The starting design is a 90-residue helical minibinder that lays its first two helices against a largely helical face of its target, small ribosomal subunit protein uS15c from Aneura mirabilis. Every structure here is a prediction, and every effect on binding is a computed judgment drawn from the model's scoring of the interface, not a measurement.

Target: MHRNDFTCFTQSVYTKKDGSVESQICCLTNRIVKLTRHFQTHRKDYSSQRGLWKILGRRKRLLIYLLQTDAIGYRDLTTQLKIRKLKKK

Starting design: MSEKELEKIIMKLFFIAFDLLQRKIGKMEGISEEDKLELRLAFLDRVADAIEAFRKKPKKKGKKSLAKFFPKLLKAVKKVIREFKKKKAQ

Predicted starting complex, target first:
Amino acid sequence: MHRNDFTCFTQSVYTKKDGSVESQICCLTNRIVKLTRHFQTHRKDYSSQRGLWKILGRRKRLLIYLLQTDAIGYRDLTTQLKIRKLKKK
Amino acid sequence: MSEKELEKIIMKLFFIAFDLLQRKIGKMEGISEEDKLELRLAFLDRVADAIEAFRKKPKKKGKKSLAKFFPKLLKAVKKVIREFKKKKAQ
């Protein structure tokens, strides 16, 4: 029972619009999981390393923005996606 | 040194620490493939914090910024493994 995609399943439960901050964070999280699984068999794929680096930064910036604009949504989303909460308060 | 060159060095250090995590995972007994994935994702979360913190600093490139970045990566490897072991001991 291994799903390559912990896809935006929780996003569909949220019923947020495409392109929303929450939708983008969910999509990036799915890509991070896929890349991390990919590295189990392709350890020296440098282009994928660069890609992971970029999307980690992008997701972090979106998470910071979401915390500033919708703290409740931030806590719900990070809890559902098992993302470490930002160090604050 | 250009910003592109500094970013390459930082990215290399990031993946060196990530490889260290994977070696430590390989020495752990009774760890599933799902647990290995969880460990990697937890590390990436901490690294993303460190990357953003260094990018927000007003001081531009410098050896002092780099010297602080790598110890944070090593600390993240230790913390991720320590927190996982506490969770598994329950």

The binder's I10, M11, F14 and I51 gather around target W53, while its L44 rests on target L52 and L56. Binder D45 and D49 form salt bridges with a basic patch made of target R59, K60 and R84.

## Trial 1: position 19

The first substitution is D to S at position 19, in helix 1, where the aspartate has no consistent contact with the target. The variant ranks lower than the starting design. Serine makes no lasting contact either, so the contacts offer no explanation.

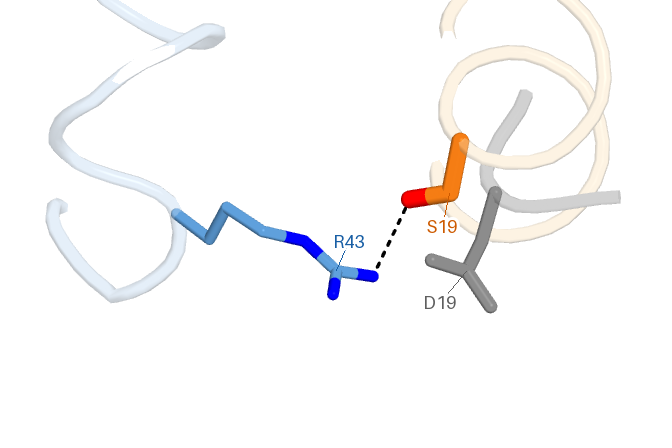
D to S at position 19 near target R43, with the old side chain gray, the new one orange and target residues blue, as in all the close-ups. Here and below, any dashes link polar atoms that lie close in one sampled model; the discussion ignores those that don't recur across predictions.

## Trial 2: position 55

Binder R55, in helix 2, lies near the similarly charged target R61. With R to Y at position 55, the modelled interface deteriorates sharply. Tyrosine finds no regular partner, binder E7 loses its hydrogen bond to target W53, and binder D45 loses its salt bridge to target R59. These distant losses may outweigh any relief from repulsion.

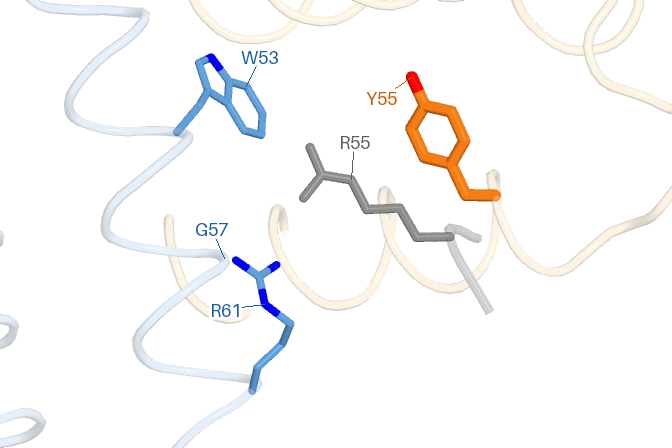
R to Y at position 55, with target W53, G57 and R61.

## Trial 3: position 15

F to A at position 15 removes a helix 1 ring that rests against target Q49 and L52. The substitution is predicted to be advantageous, and this becomes the best design so far.

Alanine only grazes target R43 and Y46, but its neighbors rearrange. Binder E7 trades its hydrogen bond with target W53 for a salt bridge with target R50, and the backbone of binder M11 hydrogen-bonds to target Q49. Removing the ring from beside Q49 may let helix 1 settle more favorably.

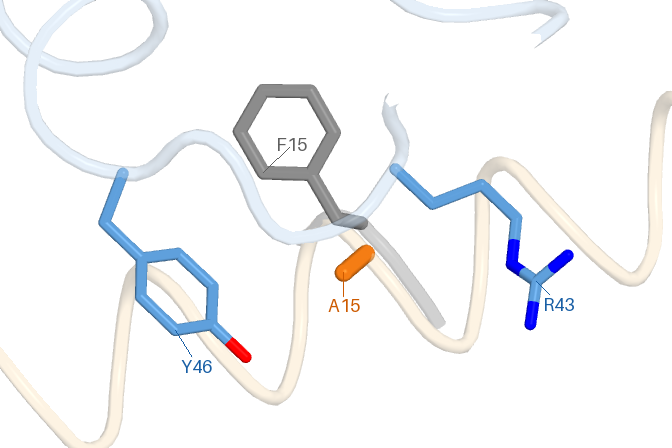
F to A at position 15, with the old binder laid onto the new pose and target R43 and Y46 shown.

## Trial 4: position 22

In the design carrying A15, binder Q22 of helix 1 leans on target Q40. Q to M at position 22 is strongly disfavored by the calculation. Methionine does not keep that contact, and binder M11 loses its hold on target Y46 and Q49. The polar amide may help position the whole helix.

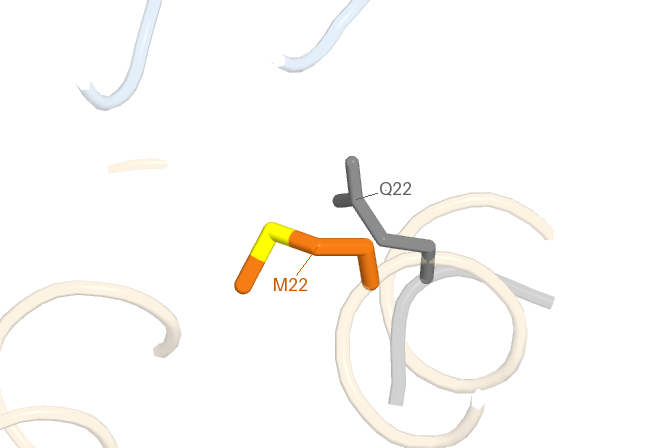
Q to M at position 22, with the old binder laid onto the new pose and no target residue close enough to draw.

## Trial 5: positions 7 and 44

This trial combines E to R at position 7 with L to M at position 44. The glutamate pairs with target R50, and the leucine touches target T36, L52 and L56. The pair ranks far below the best design so far.

Binder R7 has no stable partner, while M44 keeps target L52 and L56 but loses T36. Reversing a charge that faces an arginine is a plausible cause, though the two effects cannot be separated.

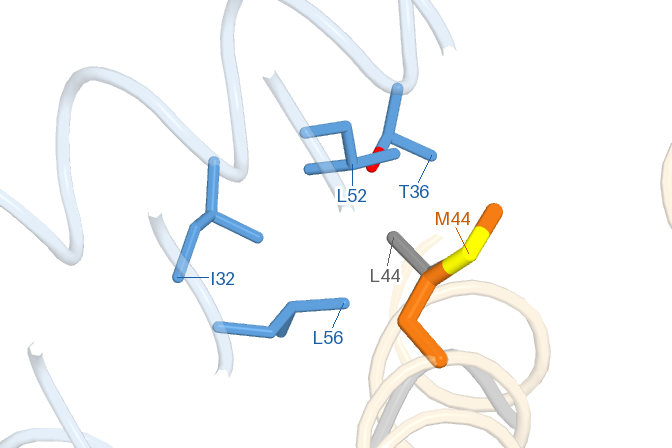
L to M at position 44, with target I32, T36, L52 and L56.

## Trial 6: position 62

G to S at position 62 alters a binder loop residue that does not engage the target. The ranking is essentially unchanged, and the substitution is not kept. Serine also stays clear of the interface, and the loop apparently has room for it.

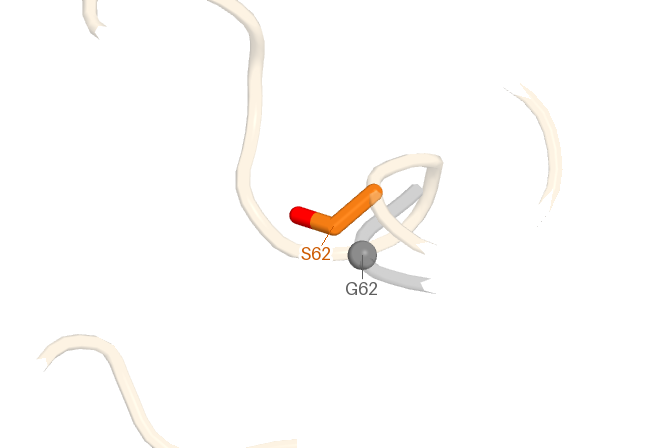
G to S at position 62, with no target residue near enough to draw.

## Trial 7: position 18

Binder F18, in helix 1, sits against target F39 and Q40. After F to I at position 18, the design is inferior by the score. Isoleucine still meets target F39 but exchanges Q40 for Q49, and binder M11 and K12 leave target Y46. A flat aromatic ring probably suits this surface better than a shorter, branched side chain.

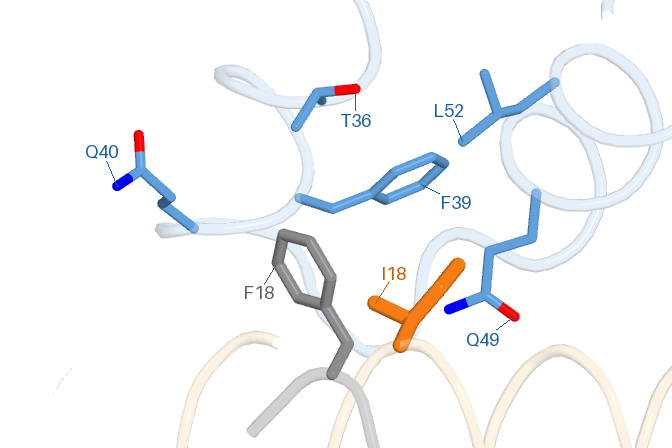
F to I at position 18, with target T36, F39, Q40, Q49 and L52.

## Trial 8: position 29

Next comes E to P at position 29, a binder loop site with no persistent target contact. Proline is predicted to be tolerated, without a gain, and E29 stays. The new residue makes no contact either, and its rigid backbone is presumably easier to accommodate in a loop than within a helix.

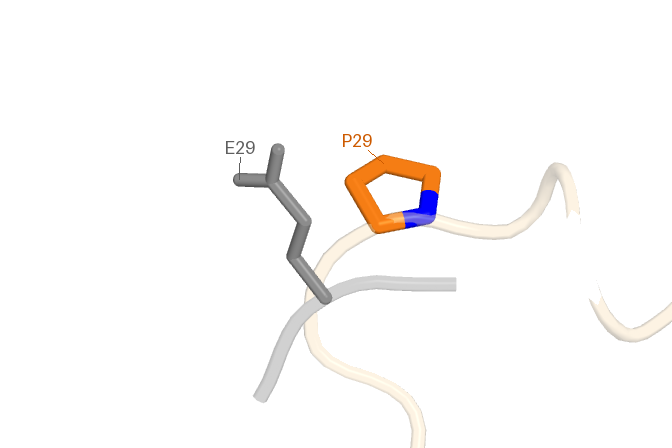
E to P at position 29, with no target residue within drawing range.

## Trial 9: positions 11 and 19

M to Q at position 11 is paired with D to S at position 19. Binder M11 touches target Y46, Q49 and W53, and in the best design so far D19 forms a salt bridge with target R43. The variant ranks about level and is not adopted.

Glutamine gives up target W53 but keeps Y46 and Q49, including the backbone hydrogen bond, while serine only brushes target R43. The serine ranked lower alone in trial 1, but both the background and the accompanying substitution differ here, so neither can be credited for the contrast.

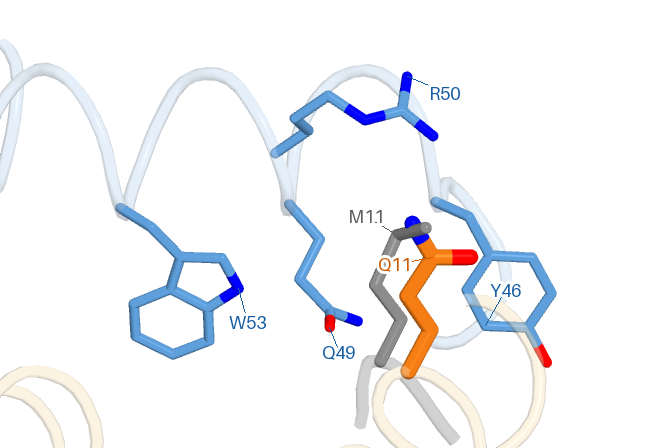
M to Q at position 11, with target Y46, Q49, R50 and W53.

## Trial 10: position 45

Binder D45, in helix 2, forms a salt bridge with target R59 and lies against target R84. D to E at position 45 keeps the charge and adds a methylene group. This is predicted to be severely damaging, and the model can no longer place the binder reliably. Charge alone seems insufficient, and the reach of the carboxylate probably matters.

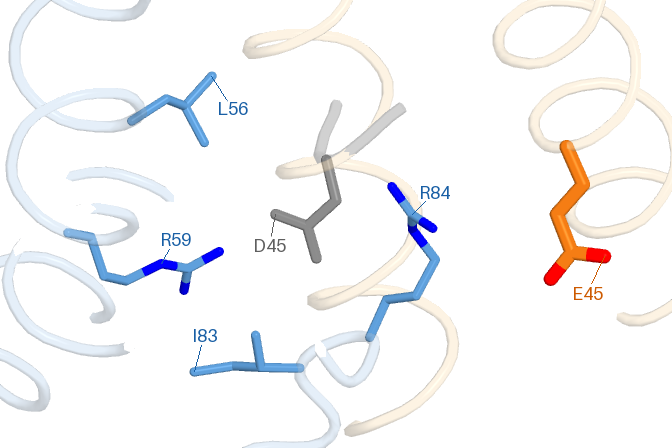
D to E at position 45, with the variant laid onto the earlier design's pose beside target L56, R59, I83 and R84.

## Trial 11: position 45

D to Y at position 45 puts an aromatic ring in place of the same aspartate, between target R59 and R84. The design ranks far lower, again with no trustworthy placement. Both replacements are larger than aspartate, which suggests a tight site suited to a short acid.

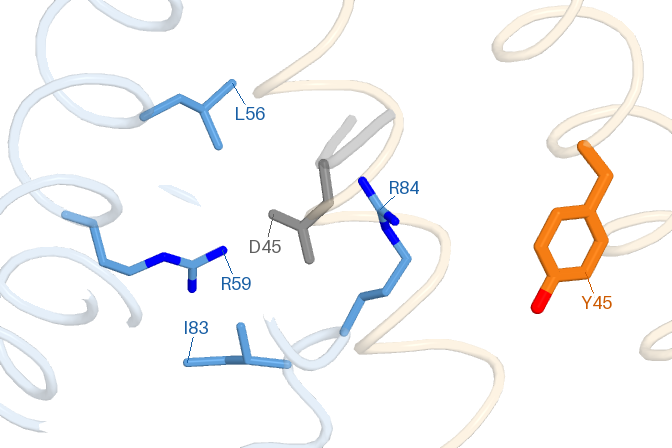
D to Y at position 45, with the variant overlaid on the earlier design's pose beside target L56, R59, I83 and R84.

## Trial 12: position 11

M to H at position 11 replaces the flexible side chain that touches target Y46, Q49 and W53. The calculation disfavors it. Histidine keeps those neighbors, adds target R50 and hydrogen-bonds to Q49, but binder K12 leaves target Y46 and binder E52 loses a salt bridge to target K60. A rigid ring may adapt less well here than methionine or glutamine.

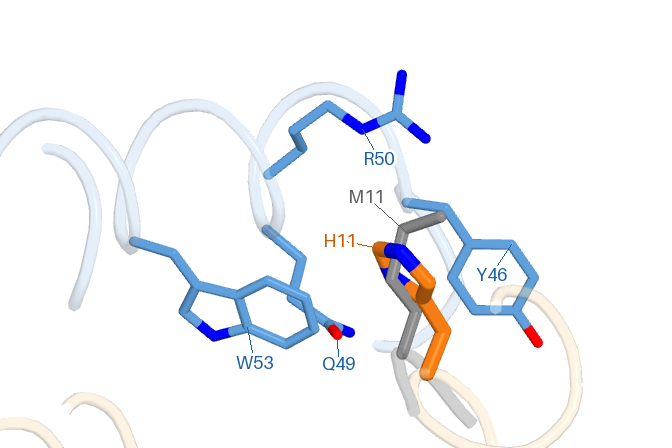
M to H at position 11, with target Y46, Q49, R50 and W53.

## Trial 13: position 15

Binder A15 has only glancing contact with target R43 and Y46. A to Y at position 15 leaves the modelled interface about as good as before, and alanine is retained. Tyrosine lies against target R43 and K44 and hydrogen-bonds to the R43 backbone, while binder D19 loses its packing against R43.

Size alone therefore cannot explain trial 3. This ring sits away from target Q49 and L52, where phenylalanine lay, which may be why it fits.

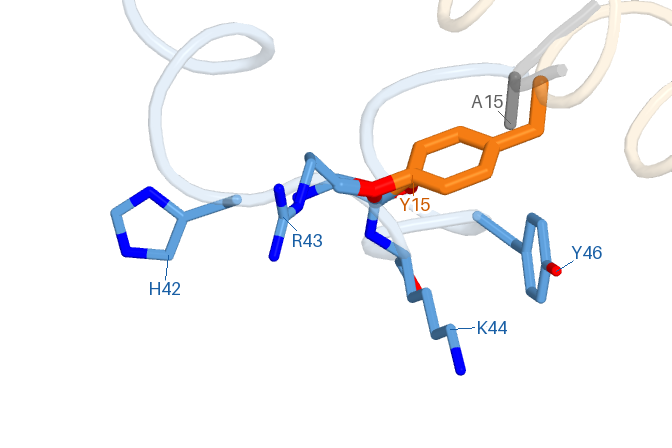
A to Y at position 15, with target H42, R43, K44 and Y46.

## Trial 14: position 34

E to H at position 34 changes a helix 2 residue with no regular target partner. The result is inferior by the score, even though histidine touches target R3 and hydrogen-bonds to target K82. Losing a negative charge near a basic target may cost more than these contacts return.

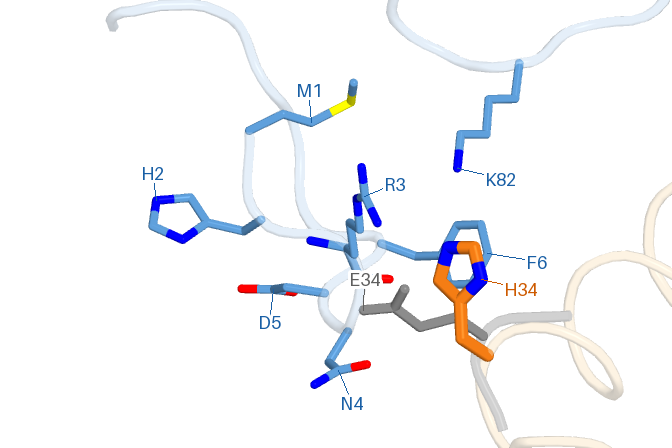
E to H at position 34, with target R3, its N-terminal neighbors and K82.

## Trial 15: position 22

Q to R at position 22 replaces the glutamine that rests on target Q40. The modelled interface deteriorates. Arginine lies against target R43 instead, and binder M11 loses target Y46 and its backbone hydrogen bond to target Q49. Methionine at position 22 brought the same losses, supporting the idea that glutamine helps seat helix 1.

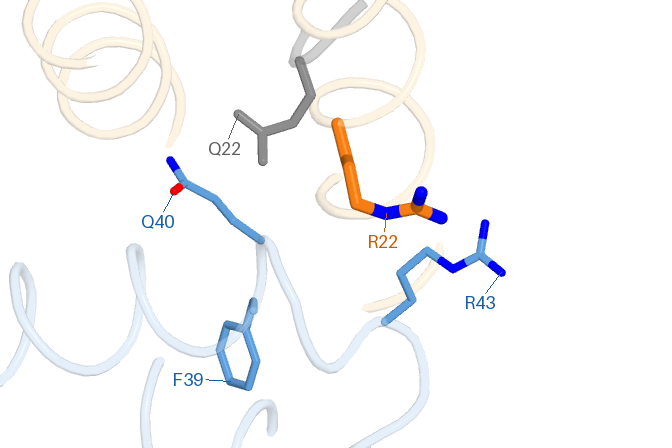
Q to R at position 22, with target F39, Q40 and R43.

## Trial 16: positions 40 and 46

Helix 2 receives R to Q at position 40 and R to I at position 46. Binder R40 touches target T36 and hydrogen-bonds to target Q40, while binder R46 sits near the positive charge of target R84. The pair ranks higher and becomes the best design so far.

The new glutamine keeps both the T36 contact and the hydrogen bond, and isoleucine has no consistent partner. Shedding positive charge against a basic surface is a likely benefit, although neither substitution is tested alone. The gain comes despite the loss of binder E7's salt bridge and M11's backbone hydrogen bond.

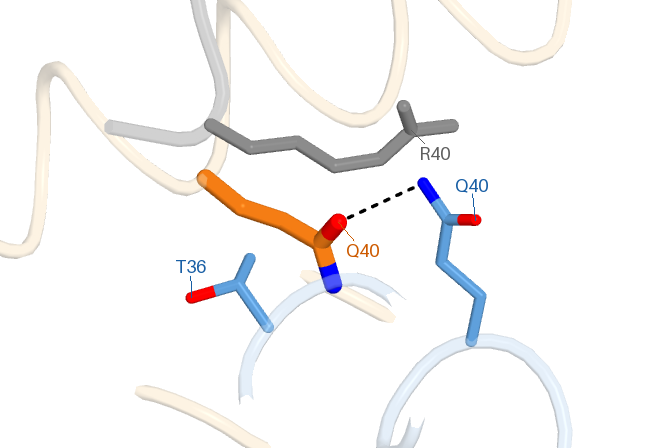
R to Q at position 40, with target T36 and Q40.

## Trial 17: positions 36 and 40

The design now carrying A15, Q40 and I46 receives K to Y at position 36 and Q to Y at position 40. Binder K36 skims target Q40, while binder Q40 hydrogen-bonds to that residue and touches target T36. The calculation strongly disfavors the pair and yields no dependable binding arrangement. Rings one helical turn apart may crowd this patch, but either could be responsible.

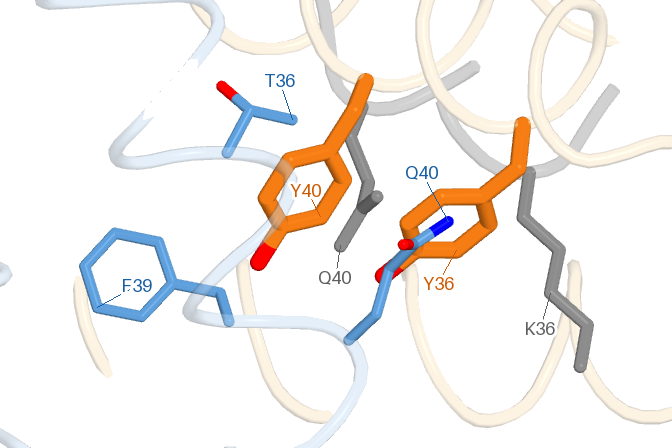
K to Y at position 36 and Q to Y at position 40, with target T36, F39 and Q40.

## Trial 18: positions 23 and 44

R to G at position 23 accompanies L to K at position 44. Binder R23 is near the positively charged target R43 and K44, and binder L44 nestles among target T36, L52, W53 and L56. The variant is far inferior by the score, and its placement is uncertain. Burying a charge in a hydrophobic site is usually costly, but glycine could also weaken helix 1.

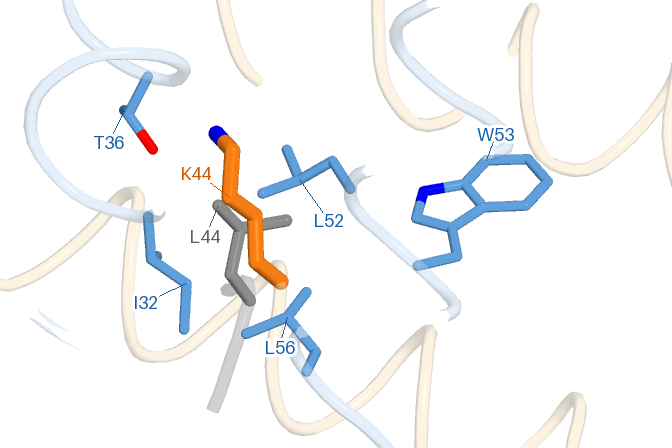
L to K at position 44, with target I32, T36, L52, W53 and L56.

## Trial 19: position 44

L to V at position 44 shortens the side chain that meets target T36, L52, W53 and L56. The modelled interface improves, and the substitution is kept.

Valine releases target T36 but holds the other neighbors, and the binder shifts. Binder E7 regains its salt bridge to target R50, M11 regains its backbone hydrogen bond to target Q49, and R23 moves away from target R43. The smaller hydrophobic group may let both helices seat more comfortably.

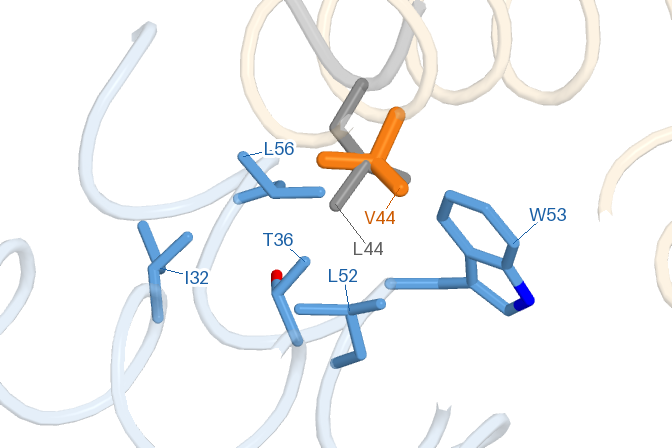
L to V at position 44, with target I32, T36, L52, W53 and L56.

## The resulting design

The design from trial 19 is the best overall, ranking far above the start with a confidently predicted interface. It carries F to A at position 15, R to Q at position 40, L to V at position 44 and R to I at position 46.

Final design: MSEKELEKIIMKLFAIAFDLLQRKIGKMEGISEEDKLELQLAFVDIVADAIEAFRKKPKKKGKKSLAKFFPKLLKAVKKVIREFKKKKAQ

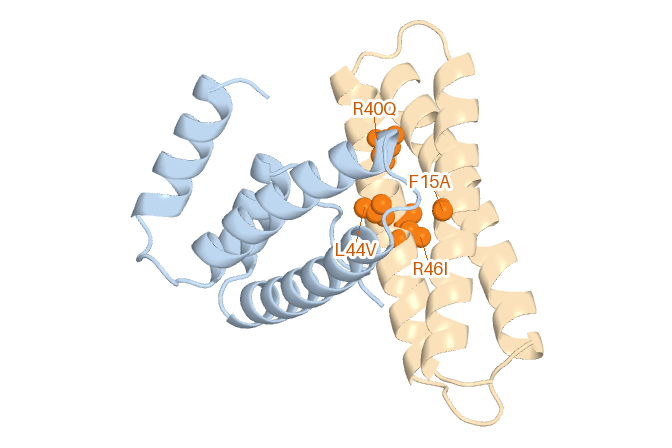
The final complex, with the target pale blue, the binder pale orange and the side chains that differ from the start as orange spheres.

The predictions favor a hydrophobic center against target L52, W53 and L56, with a compact valine at binder position 44 and support from binder F14, V47, A48 and I51. They prefer phenylalanine to isoleucine at position 18, facing target F39, and methionine to histidine at position 11, beside target Y46 and Q49. At position 15, alanine or tyrosine is favored over the original phenylalanine.

Around that center, the favored design sets acids against the target's positive charges: binder E7 with target R50, binder D45 with target R59, and binder D49 and E52 with target K60. Position 45 appears to need aspartate's short reach. Glutamines at binder positions 22 and 40 suit target Q40, and uncharged I46 lies against target R84.

The calculations argue against enlarging D45 or replacing Q22 or R55 with the residues tried. Less directly, because the evidence comes from paired substitutions, they discourage positive charge at positions 7, 44 and 46 and tyrosines together at 36 and 40. Overall, they favor side chains that let both helices sit well over ones that simply add local contacts.